A histidine, able both to pack with its flat ring and to form hydrogen bonds, sits on a helix of our target, a DUF6879 domain-containing protein from Nocardia. The binder is a nanobody. All structures and outcomes here are model predictions, untested by experiment.

Target sequence: MEHLTFDNLADAFRTHRRAFHLEVRDDYSGVPGESDRVRRFLAGESQDPAASATWHALMREAVGAGCAVQRVRVITEPHGDYARFSVGTTAANLEAGEDIRWLPRQGAPSDLPEDDWWLFDDALAAFTVFNPDGSVQPGWAATSDPAITAHLALTRDMLWSKAIPHTEYAK

Starting nanobody: QVQLQESGGGLVQAGGSLRLSCVASGRRGESMPRVWFRQAPGKERKFVAAILRELTKYAESVKGRFTISRDNAKNTVHLQMNSLKPEDTAVYYCHSFSFKKMQHYWGKGTQVTVSS

The predicted pose of the binder on its target:
């Protein structure tokens, strides 16, 4: 697999018409800056807009240029603290143009990857690599191998059809 | 462990039809994708068609001519190939992938030869 930097991933949004992300973990507080976001949410404090500014700017650019940005987030019920935070703060992502859906874990296929991944169109897959302690390795492991991307494209379409739009899930 | 076995290849004249089969042995649920690839001599292996549950996907070069289907009772996937062209000549491989194991499963391939 090839390594992608953030700039390489950002360019993928500019050169593709659909970007799909599967998120399979219940807790991302090990990602830099995420634990402070969770703490603020649980304390009833406002989120710092600067914490997500770069990501939301990229999303507005990509969506404004015609890239459909979609996520399925696998989630365990009943919700723990991170899950409550995740659901409770997703509206900002929708405002930036992302289309986010939730999949309760009991309804998810048992043979999902253990890593999160992006699929750009049917052509480029990029995997997020997590350390055992929940932190993330920098960048993404990427491939254009049709043996992998064909499976991901079918998996994406199946998950997207089963997942619940955020506005319905969060009611 | 999963094993895949292709059958149904052969020699056919252009315009003819063939039906390939891919039988999976071992523990495989119908929820796992099955994909057909083909490889002409000296060329890269190329995607042909895929099926997962009721969802199908085709390479542009075969749309309207090839149909992928499955028989869940026999754990078998079929590729119906109609209006065959010399350009379809290749070894056809059945493939599946386990994300849990990060493991590829390939059949041994079946030769399809389309004479002009």
């Amino acid at each position: 697999m090839e390594h992608l930097t953030f700039d390489n991933l950002a360019d993928a949004f500019r050169t593709h018409r659909r970007a799909f992300h599967l998120e399979v973990r219940d807790d991302y507080s090990g990602v830099p800056g995420e634990s402070d976001r969770v703490r603020r949410f649980l304390a009833g404090e406002s989120q710092d807009p600067a914490a997500s500014a770069t990501w939301h700017a990229l999303m507005r650019e990509a969506v404004g240029a015609g890239c459909a940005v979609q996520r399925v987030r696998v989630i365990t019920e009943p919700h723990g603290d991170y899950a409550r935070f995740s659901v409770g703060t997703t509206a900002a992502n929708l405002e930036a143009g992302e289309d986010i859906r939730w999949l309760p874990r009991q309804g998810a296929p048992s043979d999902l990857p253990e890593d999160d991944w992006w699929l750009f169109d049917d052509a480029l897959a990029a995997f997020t690599v997590f350390n055992p302690d929940g932190s993330v390795q920098p960048g993404w492991a990427a491939t254009s191998d049709p043996a992998i991307t064909a499976h991901l494209a079918l998996t994406r379409d199946m998950l997207w059809s089963k997942a619940i739009p955020h506005t319905e899930y969060a009611k | 462990q999963v094993q895949l076995q292709e059958s149904g290849g052969g020699l056919v004249q252009a315009g003819g039809s063939l039906r390939l089969s891919c039988v999976a042995s071992g523990r495989r649920g119908e929820s796992m994708p099955r994909v057909w690839f083909r490889q002409a001599p000296g060329k890269e292996r190329k995607f042909v068609a895929a099926i997962l549950r009721e969802l199908t996907k085709y390479a542009e070069s075969v749309k309207g001519r090839f149909t992928i289907s499955r028989d869940n009772a026999k754990n078998t996937v079929h590729l119906q190939m109609n209006s065959l062209k010399p350009e379809d000549t290749a070894v056809y491989y059945c493939h599946s992938f386990s994300f849990k194991k990060m493991q590829h499963y390939w059949g041994k391939g079946t030769q399809v030869t389309v004479s002009s």

Numbering is sequential along each chain, not by an antibody scheme. The histidine is the target's His151, flanked by Ala150, Leu152 and Leu154. All three CDR loops and part of the binder's framework meet this helix.

## Step 1: K57I and F99V

With K57I and F99V, predicted affinity falls sharply, so the starting design stays. In CDR2, Lys57 forms a salt bridge with the target's Asp122, which isoleucine cannot do. In CDR3, Phe99 packs against the target's Pro113, His151 and Leu152, and valine has less reach. The variant has no reliable pose, and either loss could be responsible.

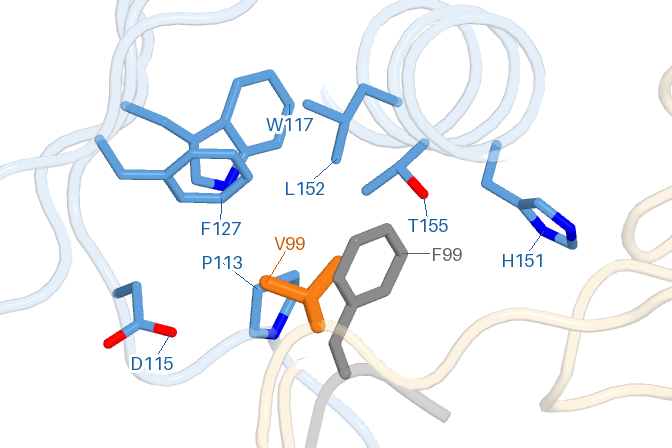
F99V near the target's Pro113, His151 and Leu152, with the old side chain gray, the new one orange and target residues blue. Here and below, any dashes link polar atoms that lie close in one sampled model; the description keeps to bonds found in a majority of the models.

## Step 2: L52V and H95I

The L52V and H95I variant's computed affinity is much lower than that of the best design so far. Leu52 in CDR2 rests on the target's Leu154, while His95 in CDR3 touches Ala147 and hydrogen-bonds to His151. Valine shortens one side chain and isoleucine removes the other's polar ring. Either may explain why no clear binding mode emerges.

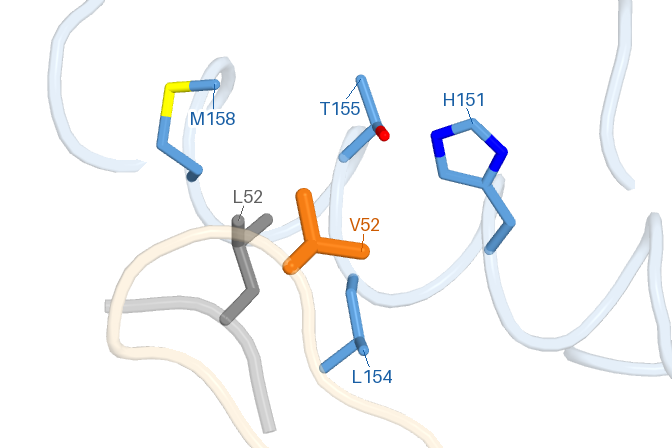
L52V beside the target's Leu154 and Met158.

## Step 3: L52T and L55I

For predicted binding, L52T with L55I is about neutral, and neither is kept. Thr52 still meets the target's Leu154. Also in CDR2, Leu55 lies against the target's Asp157 and Met158, whereas Ile55 lies against Leu154 and Met158. The binder's Glu54 gains a salt bridge to Lys162, and its Pro33 loses touch with His151. In this pairing, a smaller residue at 52 is tolerated.

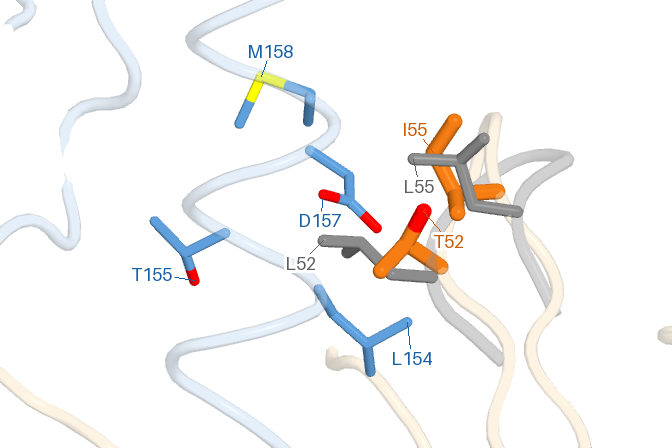
L52T and L55I with the target's Leu154, Asp157 and Met158.

## Step 4: L52D and F99V

For L52D with F99V, the predicted binding outlook is negative, and the start remains our reference. Aspartate puts a charge where Leu52 meets the target's greasy Leu154, and valine again replaces the ring that reaches Pro113 and Leu152. Both are plausible costs, but without a dependable pose we cannot see new contacts.

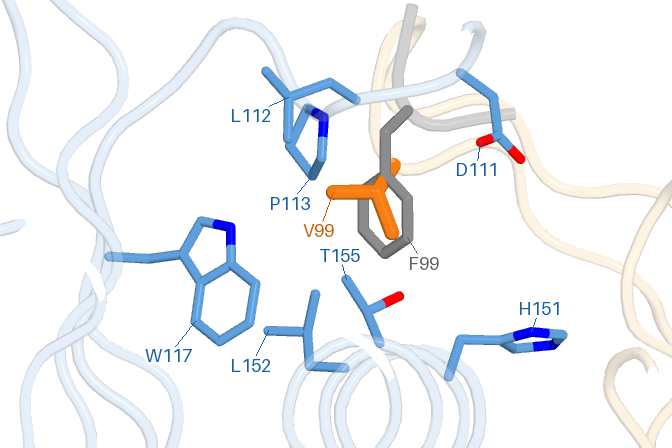
F99V among the target's Pro113, Trp117, His151 and Leu152.

## Step 5: A50E and H95Y

Benchmarked against the best design so far, the A50E and H95Y variant ranks far lower for predicted binding. Ala50 in CDR2 sits against the target's Leu154, where a long, charged glutamate probably fits poorly. Tyrosine at 95 is bulkier than histidine and unlikely to reproduce its hydrogen bond to the target's His151. The complex is left poorly defined.

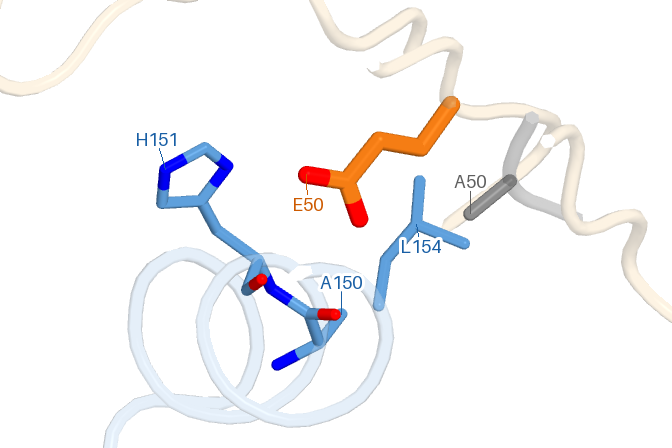
A50E next to the target's Ala150, His151 and Leu154.

## Step 6: F97W and S98Y

Together, F97W and S98Y are predicted to disfavor complex formation, and both are dropped. In CDR3, Phe97 packs against the target's His151, and Ser98 only grazes Asp111. Both replacements add bulk, so crowding is a possibility, though there is no trustworthy pose to confirm it.

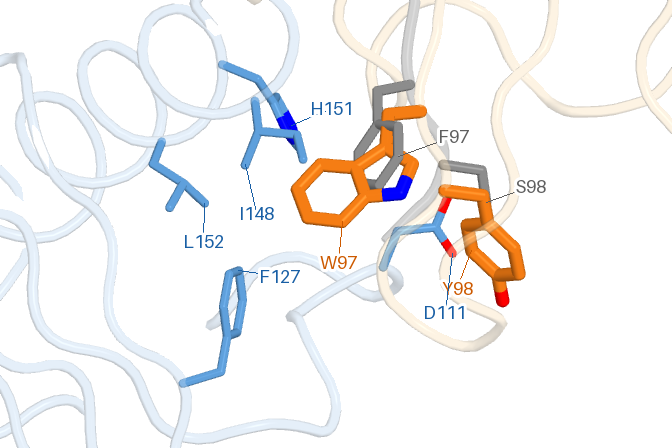
F97W and S98Y near the target's Asp111, Ile148 and His151.

## Step 7: L55R and T56S

With L55R and T56S, predicted affinity stays about the same, so we keep the start. Arg55 preserves leucine's packing on the target's Asp157 and Met158 and adds a hydrogen bond to Ser161. Its CDR2 neighbor at 56 just brushes Leu154, before and after, while framework Trp106 loses contact with Ala147. Arginine's long carbon chain can apparently stand in for leucine here.

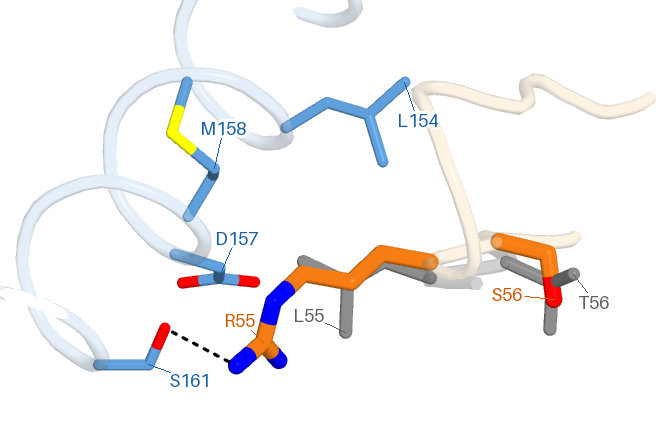
L55R and T56S by the target's Leu154, Asp157, Met158 and Ser161.

## Step 8: S31D and F99I

The S31D and F99I variant's computed affinity is much higher, and it becomes the best design so far. In CDR1, Ser31 has no lasting contact, whereas Asp31 meets the target's Pro109. Ile99 keeps phenylalanine's partners, Pro113, His151 and Leu152, and adds Trp117 and Thr155. A branched side chain a little longer than valine may suit this largely hydrophobic patch, although the two replacements share the credit.

Elsewhere, the backbone of the binder's Phe97 gains a hydrogen bond to His151, and its Met102 reaches Phe127. The binder's Val35 and His95 lose their contacts with His151.

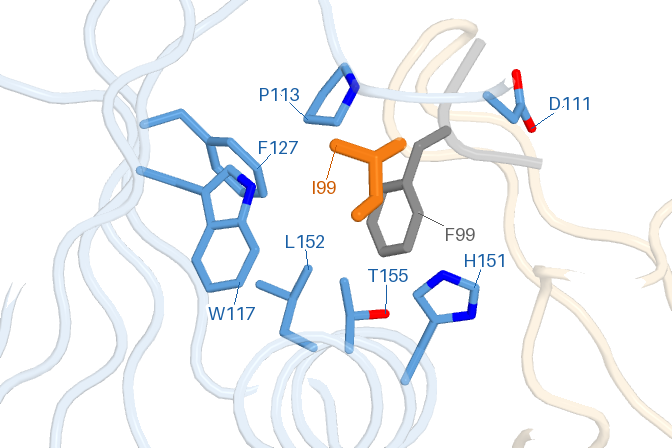
F99I among the target's Pro113, Trp117, His151, Leu152 and Thr155.

## Step 9: D31S and I51L

For predicted binding, D31S with I51L is very harmful, so Asp31 and Ile51 stay. Restoring serine removes the side chain that meets the target's Pro109. Ile51 in CDR2 hardly reaches Leu154, but leucine there might reshape the loop. No settled pose results, and the paired change prevents us from blaming position 31 alone.

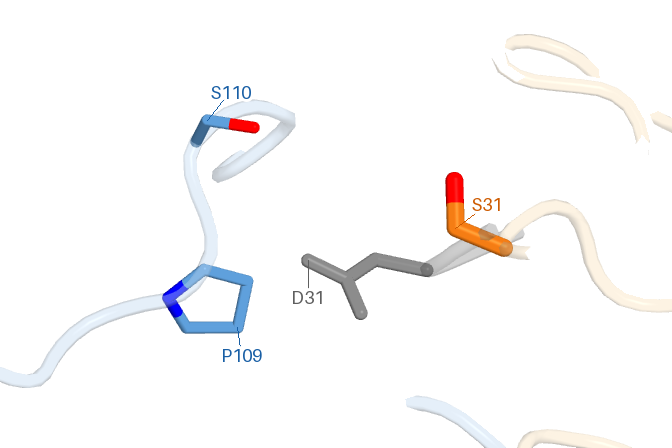
D31S beside the target's Pro109 and Ser110.

## Step 10: L52F and F97T

For L52F with F97T, the predicted outlook is strongly negative, and the step 8 design stands. The binder's Leu52 now packs on the target's Leu154 and Met158, where a rigid ring may fit badly. Threonine at 97 gives up the aromatic surface that covers Ile148 and His151. The variant finds no convincing placement.

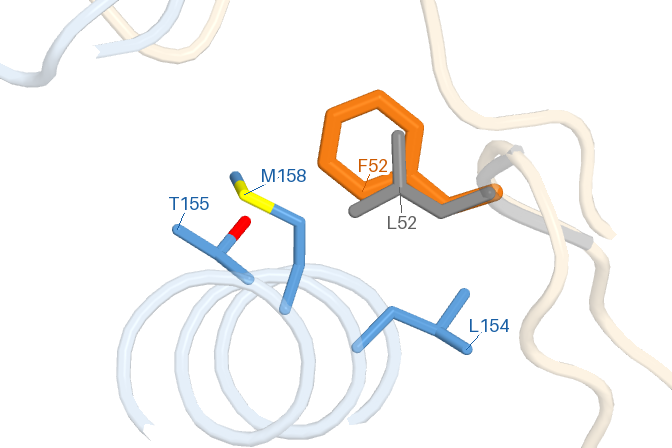
L52F with the target's Leu154, Thr155 and Met158.

## Step 11: L52R and T56L

The L52R and T56L variant ranks far below the best design so far for predicted binding. Arg52 keeps the packing on the target's Leu154 and Met158, adding a salt bridge to Asp111 and a hydrogen bond to Thr155. Leu56 loses threonine's faint touch on Leu154. The binder's Val35 and His95 regain His151, while Ile99 loses it. These contacts do not explain the drop, though partly burying a charge could be costly.

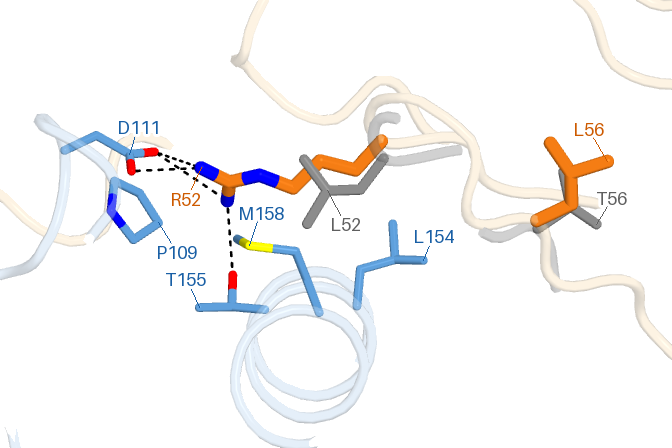
L52R and T56L near the target's Asp111, Leu154, Thr155 and Met158.

## Step 12: P33K and R53K

P33K with R53K is predicted to disfavor the complex, and neither is retained. In CDR1, Lys33 keeps proline's packing on the target's His151 and Leu154, and also bonds to Asp111 and Thr155. In CDR2, Lys53 remains near the like-charged Lys162, just as arginine does. His151 again trades the binder's Ile99 for Val35 and His95. As in step 11, a positive side chain reaches Asp111 without a net benefit, and the contacts leave the cause unclear.

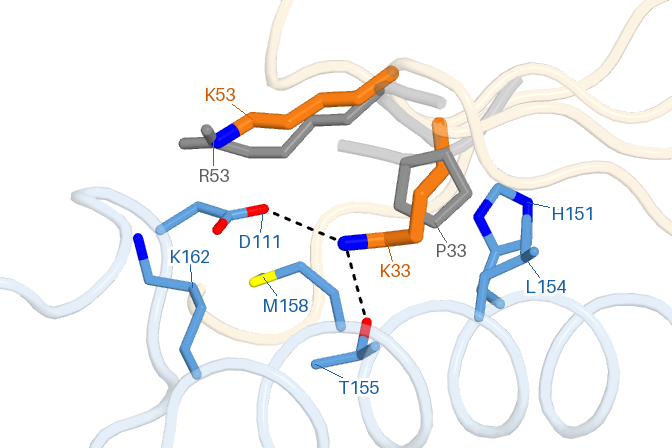
P33K and R53K with the target's Asp111, His151, Thr155 and Lys162.

## Step 13: E30N and P33S

With E30N and P33S, predicted affinity goes up, and we carry both forward. Position 30 in CDR1 has no steady contact either way. Ser33 exchanges proline's packing on the target's His151 and Leu154 for a hydrogen bond to His151. The binder's His95 recovers its own bond to that histidine, and Val35 packs on it and on Ala150. Phe97 loses its backbone bond to His151, and Ile99 no longer touches it. A small hydroxyl plausibly suits the histidine, though removing the charge at 30 may also help.

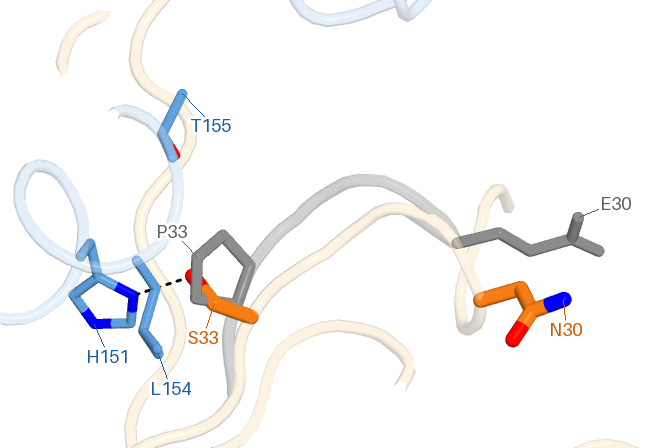
P33S and E30N, shown with the target's His151, Leu154 and Thr155.

## Step 14: R34Y and M102F

The R34Y and M102F variant's computed affinity is higher, making it the best design so far. Position 34 in CDR1 only skims the target's His151, as arginine or tyrosine. In CDR3, Met102 touches Phe127, while Phe102 also reaches the target's Met1 and Ile148. A broad ring against this hydrophobic cluster is the likelier explanation, but it is not tested alone.

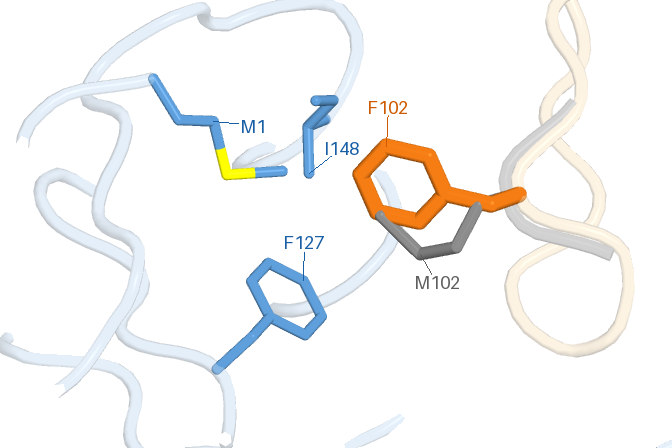
M102F against the target's Met1, Phe127 and Ile148.

## Step 15: D31N and K57R

For predicted binding, D31N with K57R makes little difference, and neither is adopted. The binder's Asp31 by now only grazes the target's Pro109 and Asp111, whereas Asn31 packs on Pro109 and Met158. Arg57 reproduces lysine's salt bridge to Asp122, its packing on Ala153 and Leu154, and its closeness to the positive Arg156. Either long, basic side chain appears to serve.

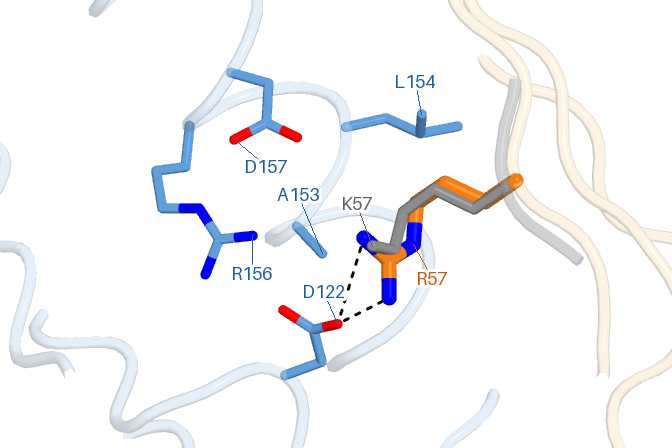
K57R among the target's Asp122, Ala153, Leu154 and Arg156.

## Step 16: S33L and F97T

For S33L with F97T, the predicted outlook is very poor, so the step 14 design stays. Leucine cannot make Ser33's hydrogen bond to the target's His151, and threonine again removes the ring lying on Ile148 and His151. No reliable pose remains. Both variants containing F97T fare badly, which suggests, without proving, that Phe97 matters.

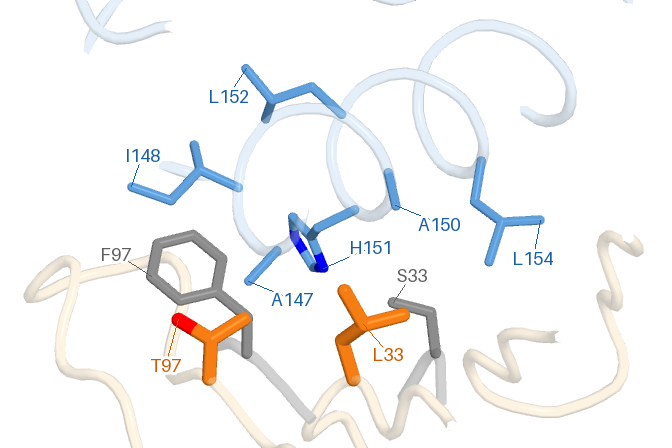
S33L and F97T around the target's Ile148, His151 and Leu154.

## Step 17: V35W and R53F

The V35W and R53F variant ranks far below the best design so far for predicted binding. Val35 in CDR1 sits against the target's His151, where tryptophan may be too large. Arg53 in CDR2 packs on Met158 near Lys162. Phenylalanine would remove that charge repulsion, yet the pair yields no well-defined complex.

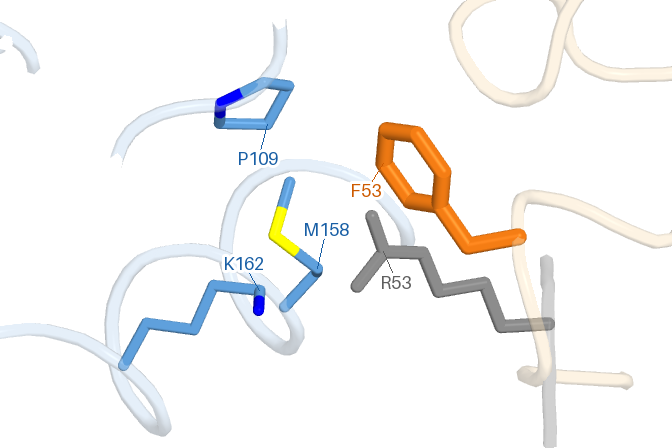
R53F near the target's Pro109, Met158 and Lys162.

## What this target wants

The overall best is the step 14 design, carrying E30N, S31D, P33S, R34Y, F99I and M102F. Its interface is modelled with confidence, and its predicted binding is far better than the start's.

Final nanobody: QVQLQESGGGLVQAGGSLRLSCVASGRRGNDMSYVWFRQAPGKERKFVAAILRELTKYAESVKGRFTISRDNAKNTVHLQMNSLKPEDTAVYYCHSFSIKKFQHYWGKGTQVTVSS

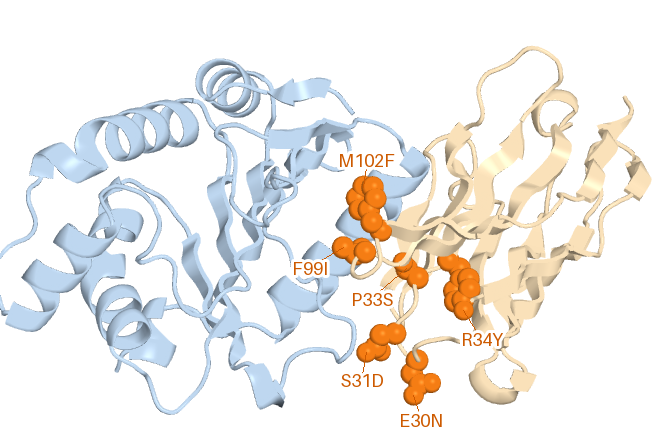
The final complex, with the target pale blue, the binder pale orange and side chains that differ from the start as orange spheres.

Every step pairs two replacements, so conclusions about single positions are inferences. Around the target's His151, the predictions favor hydrogen bonds from the binder's Ser33 and His95, with compact Val35 and aromatic Phe97 packing alongside. They favor isoleucine at 99 against Pro113, Leu152 and Thr155, and phenylalanine at 102 against Met1, Phe127 and Ile148.

Along the target's Leu154 and Met158, they favor alanine at 50 and a modest, uncharged residue at 52, while 55 tolerates more variety. Lysine or arginine at 57 pairs with Asp122, and aspartate or asparagine suits 31. Framework Phe37, Phe47 and Trp106, never varied, cover the target's Pro146, Ala147 and Ala150.

The predictions argue against charges at 50 and 52, large side chains at 33 and 35, valine at 99, and replacing His95 or Phe97. They also caution against adding a salt bridge to the target's Asp111 for its own sake, since both variants that gain one are expected to bind more weakly.